The target is bacterial ribosomal RNA large subunit methyltransferase H.

Target sequence: MYRFSIVAVGRLPAPLRAAADHYRRRLSQLAAVREIEVREAAGPSPETAAERERVRTDESARVLRATPKGAFRVLVDPRGTLLASEALAAHLDRWGMAGRSDIAWLIGGSEGFSREMPEAVDFVWSLSPLTFPHSLARVIVYEQLYRALKILRGEPYHK

Starting minibinder sequence: MNAQEKFEARVDEIMDEKMKKLFALWGQAESPSGEAEFEKTLQETLRELEEAYAQFLVNQEEEAQ

Folding the sequences together gives this model.
Amino acid sequence: MYRFSIVAVGRLPAPLRAAADHYRRRLSQLAAVREIEVREAAGPSPETAAERERVRTDESARVLRATPKGAFRVLVDPRGTLLASEALAAHLDRWGMAGRSDIAWLIGGSEGFSREMPEAVDFVWSLSPLTFPHSLARVIVYEQLYRALKILRGEPYHK
Amino acid sequence: MNAQEKFEARVDEIMDEKMKKLFALWGQAESPSGEAEFEKTLQETLRELEEAYAQFLVNQEEEAQ
Repeated sequence: MYRFSIVAVGRLPAPLRAAADHYRRRLSQLAAVREIEVREAAGPSPETAAERERVRTDESARVLRATPKGAFRVLVDPRGTLLASEALAAHLDRWGMAGRSDIAWLIGGSEGFSREMPEAVDFVWSLSPLTFPHSLARVIVYEQLYRALKILRGEPYHK
Repeated sequence: MNAQEKFEARVDEIMDEKMKKLFALWGQAESPSGEAEFEKTLQETLRELEEAYAQFLVNQEEEAQ
């Protein structure tokens, strides 16, 4: 049985929290699921490249500190691999067959992750080649994980 | 269907439609028109989820009457 820890920066607005919880409940029927929410970096919105990278570094560190030790780390980041739902399912299957069924899914804040963050994880998954609203990312991650497990189980949901 | 079930069904409808569009647009994301349509689809997704939630609150209040 898979164990998923969703480690995410910031709180969701109520509409997105409700949508995420819908898929989280469905996912919890198929896997052990928990969400670990870390605080955003404090202070005003960053305006310079240096300020943005300081926010990224701070939030990246918070996410890593909150990530369960020993978990296989998947970073959700535009620098990663775009995956169709079938490909995500195939990755999950391969990781599970290799004994990596305790998986942490790392979702950043609005500035994303630090330049170095991909080097600290086991796989980098891109939801989009373009900038993606971080609050929508959590909804999509829960839905795609549910879809991937339905694919692996051969159950109707995916077309 | 109760308010919760209506909300969940609407969220499923939104996500199924929008994720299909986003997947179809991934091959076009680097063109100006593909990038614009991708961003439009993301904003529509956010708006529709917000609207679904607003309707959920209305329906939930009506059930409490």

All structures and binding effects described here are computed rather than measured.

The first design carries the swap V11W and ranks far lower than its parent, meaning the best design so far, here the starting sequence. V11, in the binder's first helix, nestles against the target's A19, H22 and Y23. With tryptophan, no reliable binding arrangement emerges, which suggests that the double ring is too large for the space valine fills.

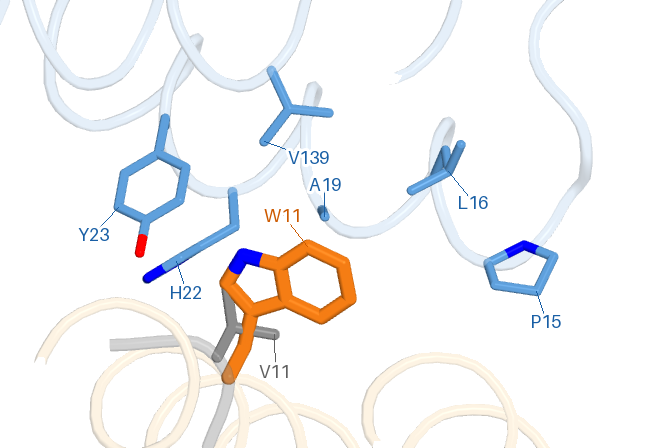
V11W near target residues A19, H22 and Y23, with the old side chain gray, the new one orange and the target's residues blue. Throughout, dashed lines are the polar contacts of just the one model drawn; the description keeps to bonds found in a majority of the models.

D12A, one position along, is predicted to be severely damaging. The aspartate hydrogen-bonds to the target's H22 and Y23 and forms a salt bridge with R26. Alanine only touches H22, and the binder's neighbouring V11 loses its hold on the target's H22 and Y23. New contacts from the binder's V11 and M15 apparently cannot make up for the missing polar network.

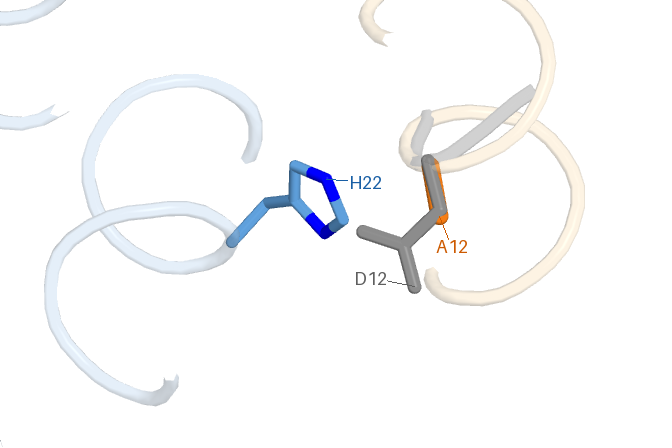
D12A beside the target's H22, with the parent overlaid on the new pose.

With E37L, in the second helix, the design ranks about level with the parent. Neither glutamate nor leucine makes lasting contact with the target, so the added hydrophobic surface probably has nothing to rest against. The swap is not kept.

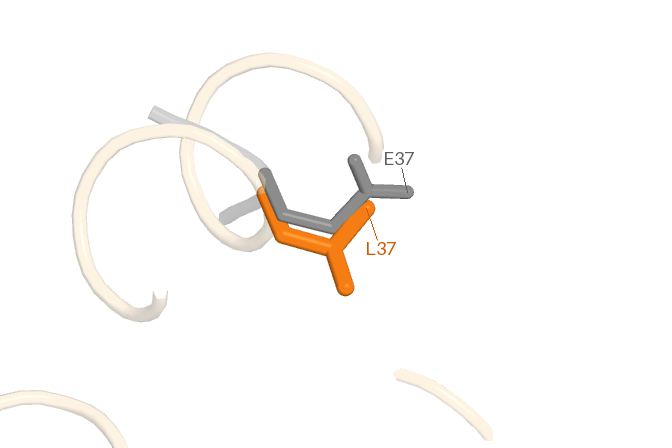
E37L, with no target residue near enough to be shown.

D12R comes out far behind in the prediction. Where aspartate engages the target's H22, Y23 and R26, arginine leaves the binder without a convincing placement. It likely brings a long, positive side chain up against the positive R26. Together with the alanine result, this points to a need for aspartate's short, acidic side chain.

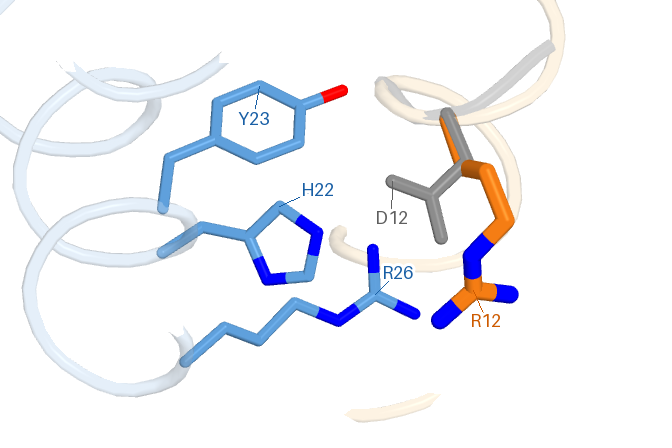
D12R overlaid on the parent's pose, with the target's H22, Y23 and R26.

E8L, in the first helix, is predicted to be tolerated, with no real change in rank. The glutamate lies against the target's H22 and pairs with R25. Leucine gives up the salt bridge but keeps the H22 contact, and the binder's D12 also settles against that ring. Nonpolar contact may compensate for the lost charge pair. The parent keeps E8.

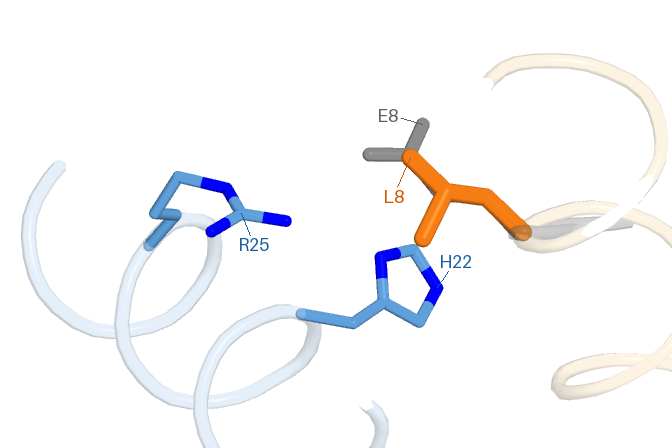
E8L next to the target's H22 and R25.

At the same position, E8Q scores far below the parent. Glutamine touches the target's R25 without a salt bridge and leaves H22. The whole binder shifts, so that its V11 loses the target's H22 and Y23 and its D12 loses the hydrogen bond to Y23. Since leucine is tolerated, loss of charge alone cannot be the cause. Glutamine may offer neither glutamate's attraction nor leucine's nonpolar fit.

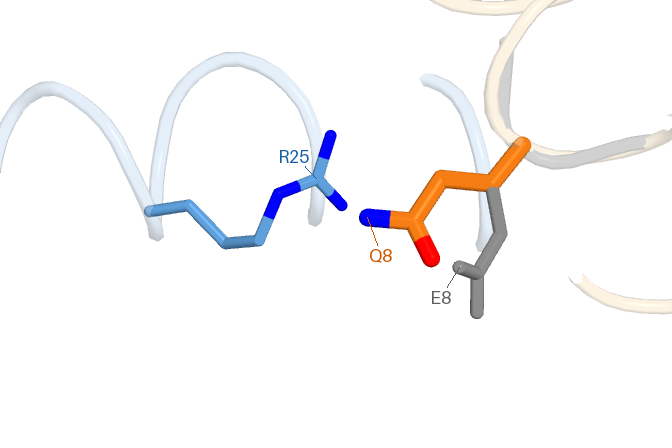
E8Q and the target's R25, with the parent overlaid on the new pose.

F7E brings a large predicted loss. In the parent, this first-helix phenylalanine covers the target's A18 and A19, whose small side chains form a nonpolar patch on a helix. The glutamate design cannot be placed with confidence, plausibly because it trades the ring for a charge that alanines cannot satisfy.

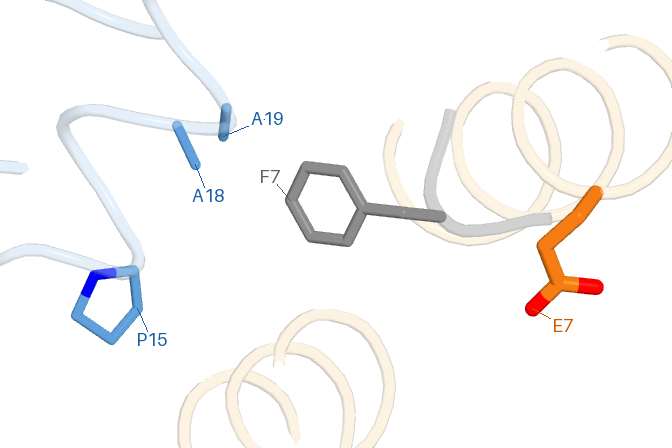
F7E overlaid on the parent's pose, near the target's P15, A18 and A19.

The design with M15R ranks much lower than the parent. M15 reaches from the middle of the first helix to the target's Y23 and V139, and with arginine there is no dependable model of the complex. Both side chains are long and flexible, but arginine ends in a charge that is probably costly to bury between these residues.

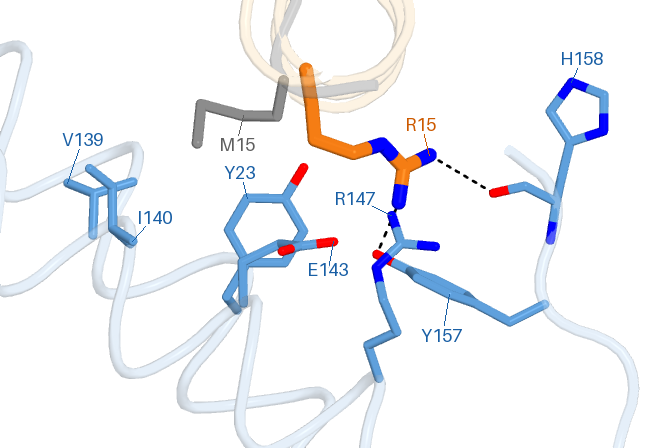
M15R among target residues including Y23, V139, I140 and R147.

A29K, in the loop between the binder's helices, scores below the parent. Alanine sits against the target's P129 and L130, whereas lysine keeps only P129. Farther away, the binder's D16 gains a salt bridge to the target's R147, and its V11 exchanges contact with the target's A19 for a backbone hydrogen bond to Y23. The lost nonpolar contacts may outweigh these additions.

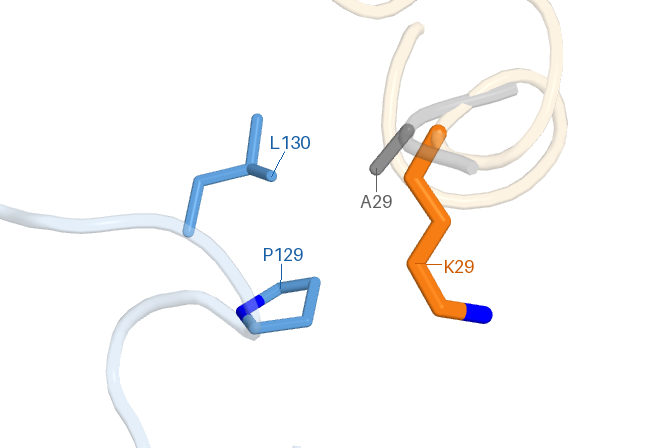
A29K beside the target's P129 and L130.

V11Y is predicted to be strongly damaging. Valine's fit against the target's A19, H22 and Y23 gives way to an uncertain placement of the whole binder. Tyrosine thus behaves like tryptophan, strengthening the inference that this site has no room for a large aromatic ring.

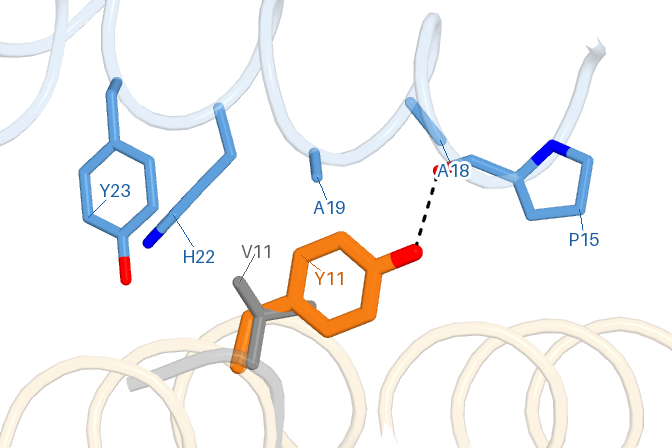
V11Y with the target's P15, A18, A19, H22 and Y23.

F7R falls far behind the parent in the prediction. Without the phenyl ring over the target's A18 and A19, the binder again finds no well-defined position. Because both a negative and a positive replacement fare badly, the likely requirement is nonpolar coverage of the two alanines.

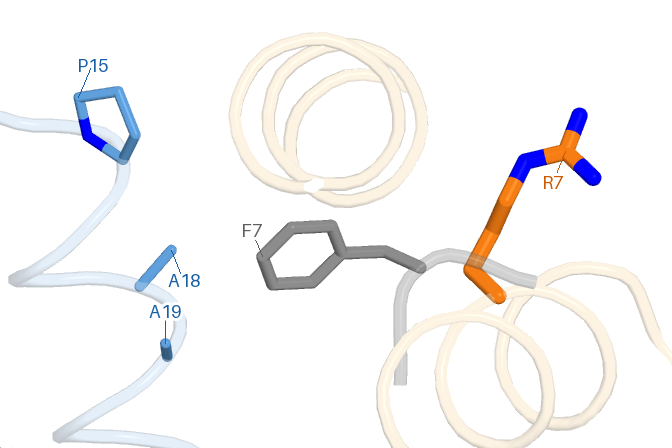
F7R facing the target's P15, A18 and A19.

For E8R, the prediction is a large loss. Arginine still leans on the target's H22, but the salt bridge with R25 becomes a close approach of two positive charges. Repulsion is a reasonable explanation, since uncharged leucine also keeps H22 and is tolerated. A new salt bridge from the binder's D16 to the target's R147 does not rescue the design.

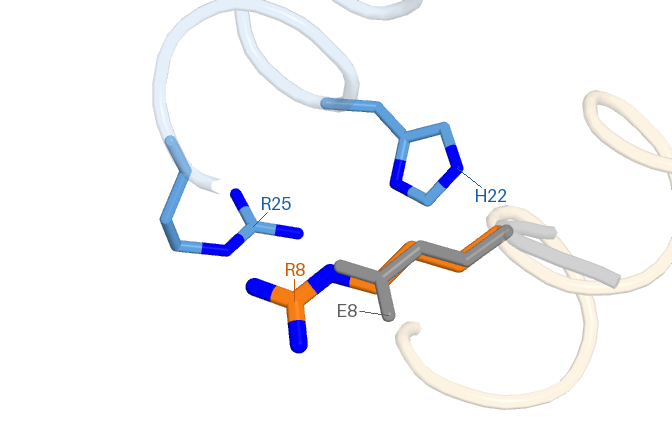
E8R alongside the target's H22 and R25.

Y53I, toward the end of the second helix, ranks far lower than the parent. The tyrosine spreads across the target's A14, P15 and A18, while the isoleucine design yields no trustworthy complex. Hydrophobicity alone seems insufficient here. Aromatic rings stack well on proline, and a shorter, branched side chain probably cannot cover the same surface.

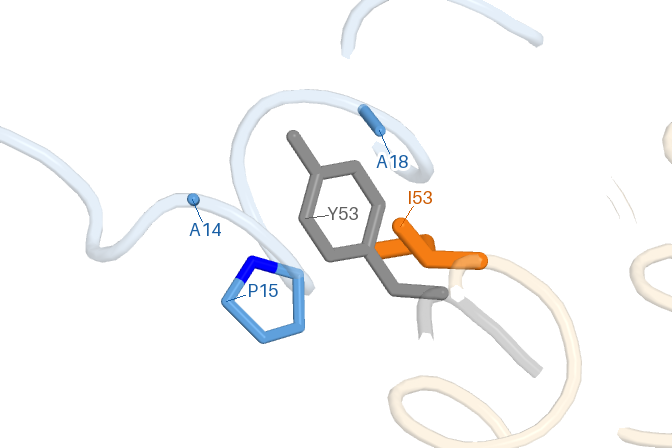
Y53I near the target's A14, P15 and A18.

K20R, in the first helix, ranks higher and becomes the new parent. The lysine lies close to the target's K159, another positive charge. Arginine makes no persistent target contact, and the binder's M15 gains contact with the target's I140. Eased repulsion or the extra packing may help, but arginine is positive too, and E8L also relieves this close approach without a gain, so the contacts explain the result only partly.

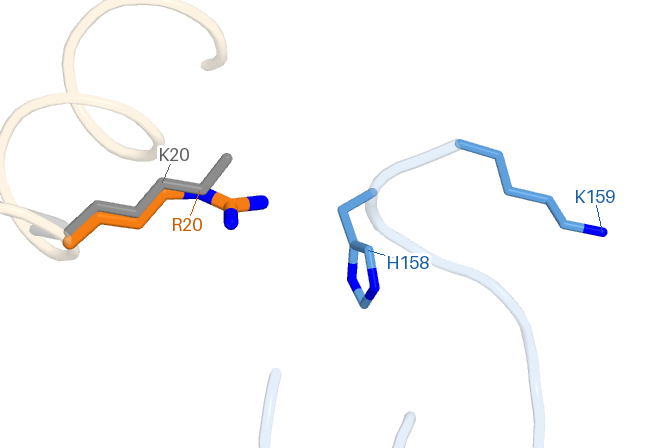
K20R with the target's H158 and K159.

Added to the K20R parent, M19V is predicted to be advantageous. From the first helix, both methionine and valine touch the target's I140. The difference appears elsewhere, as the binder's W26 gains a hydrogen bond to the backbone of the target's L127. The smaller side chain may let this end of the helix seat better. The parent now carries M19V/K20R.

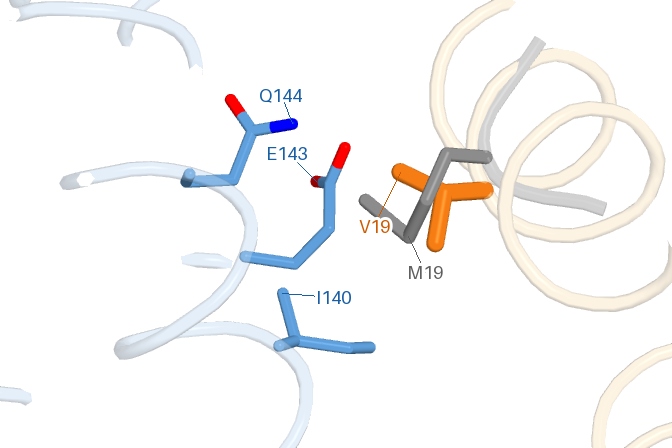
M19V near the target's I140, E143 and Q144.

T45N scores far below this new parent. Threonine and asparagine both meet the target's L136 from the second helix, so the contacts do not explain the loss. In general, asparagine lacks threonine's methyl group and makes a more polar neighbour for a leucine, which could contribute.

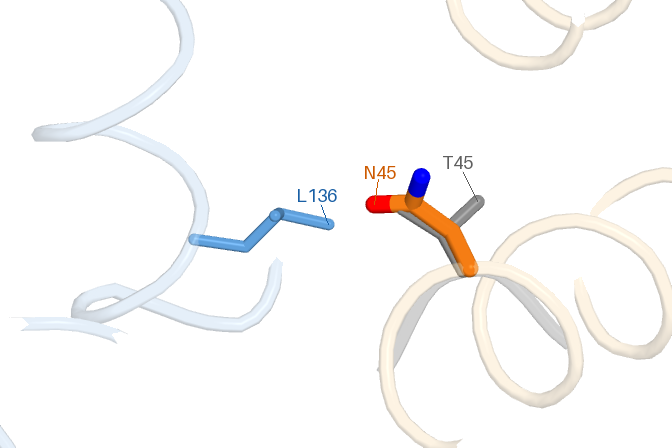
T45N beside the target's L136.

A large predicted loss follows from L49K, one turn farther along the second helix. Leucine rests against the target's L16 in the parent, whereas the lysine design has no reliable bound position. As with M15R, a charged group is probably being pushed into a hydrophobic part of the interface.

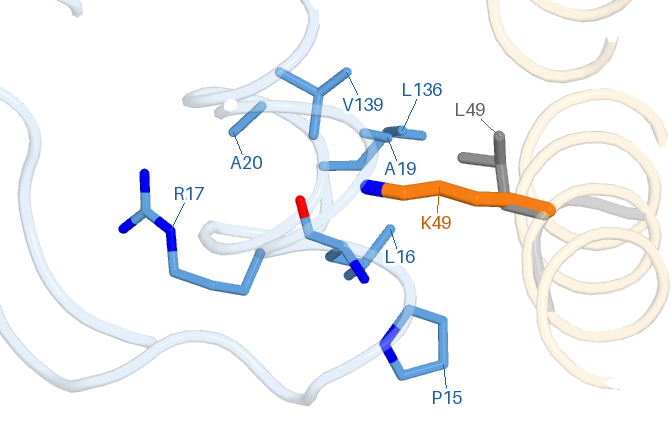
L49K overlaid on the parent's pose, among target residues including L16, A19, L136 and V139.

L22F, in the first helix, comes out ahead of the M19V/K20R parent in the prediction and is kept. Leucine touches only the target's F132, while phenylalanine reaches L136 as well. Nearby, the binder's W26 picks up the target's S128, and its F38 moves from S128 to T131. The larger ring seems to fill this hydrophobic space well enough to offset the packing lost between the binder's V19 and the target's I140, and between its D12 and the target's H22.

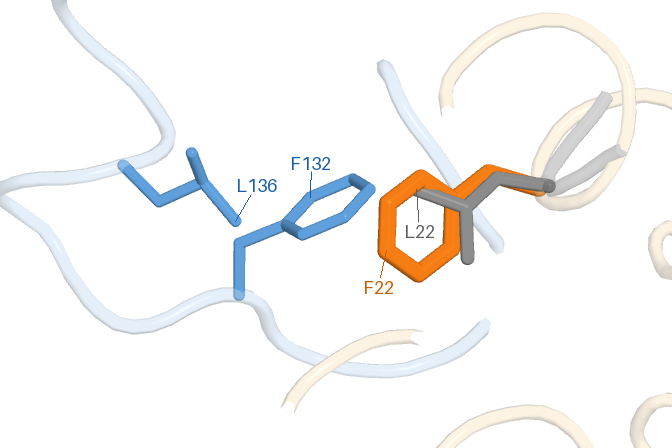
L22F with the target's F132 and L136.

The best design overall is M19V/K20R/L22F, which ranks far higher than the start and has a confidently predicted interface.

Final sequence: MNAQEKFEARVDEIMDEKVRKFFALWGQAESPSGEAEFEKTLQETLRELEEAYAQFLVNQEEEAQ

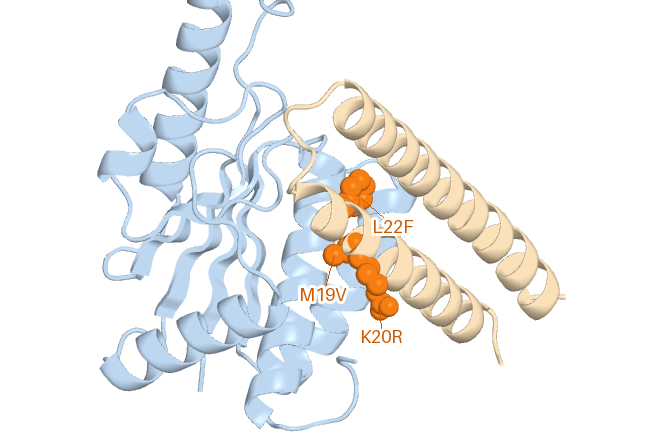
The final complex, with the target pale blue, the binder pale orange and the side chains of M19V/K20R/L22F as orange spheres.

The predictions favor a binder that combines a broad nonpolar face with a precise polar anchor. That anchor is D12, whose carboxylate engages the target's H22, Y23 and R26. Along the same target helix, they favor aromatic rings at binder positions 7 and 53 to cover the alanine and proline surface, and a compact side chain such as valine at 11. Position 8 accepts glutamate or leucine, both of which lie against the target's H22.

Around the target's F132, L136, V139 and I140, the preferred binder residues are methionine at 15, the small valine at 19, phenylalanine at 22 and threonine at 45. The target's loop from L127 to P133 is also met by the binder's W26, A29, F38 and L42, although of these only A29 is tested by a swap. Arginine is preferred to lysine at 20, yet it sits near the target's K159 in the final model, so relief of repulsion is a doubtful explanation. Leucine is preferred to lysine at 49, even though its contact with the target's L16 does not persist in that model.

The predictions disfavor charges at the nonpolar binder positions 7, 15, 29 and 49, bulky rings at 11, removal of the acid at 12 or the ring at 53, glutamine at 8, asparagine at 45, and positive side chains facing the target's R25 and R26. They reward added bulk where there appears to be room for it, as with the ring at position 22 against the target's F132 and L136.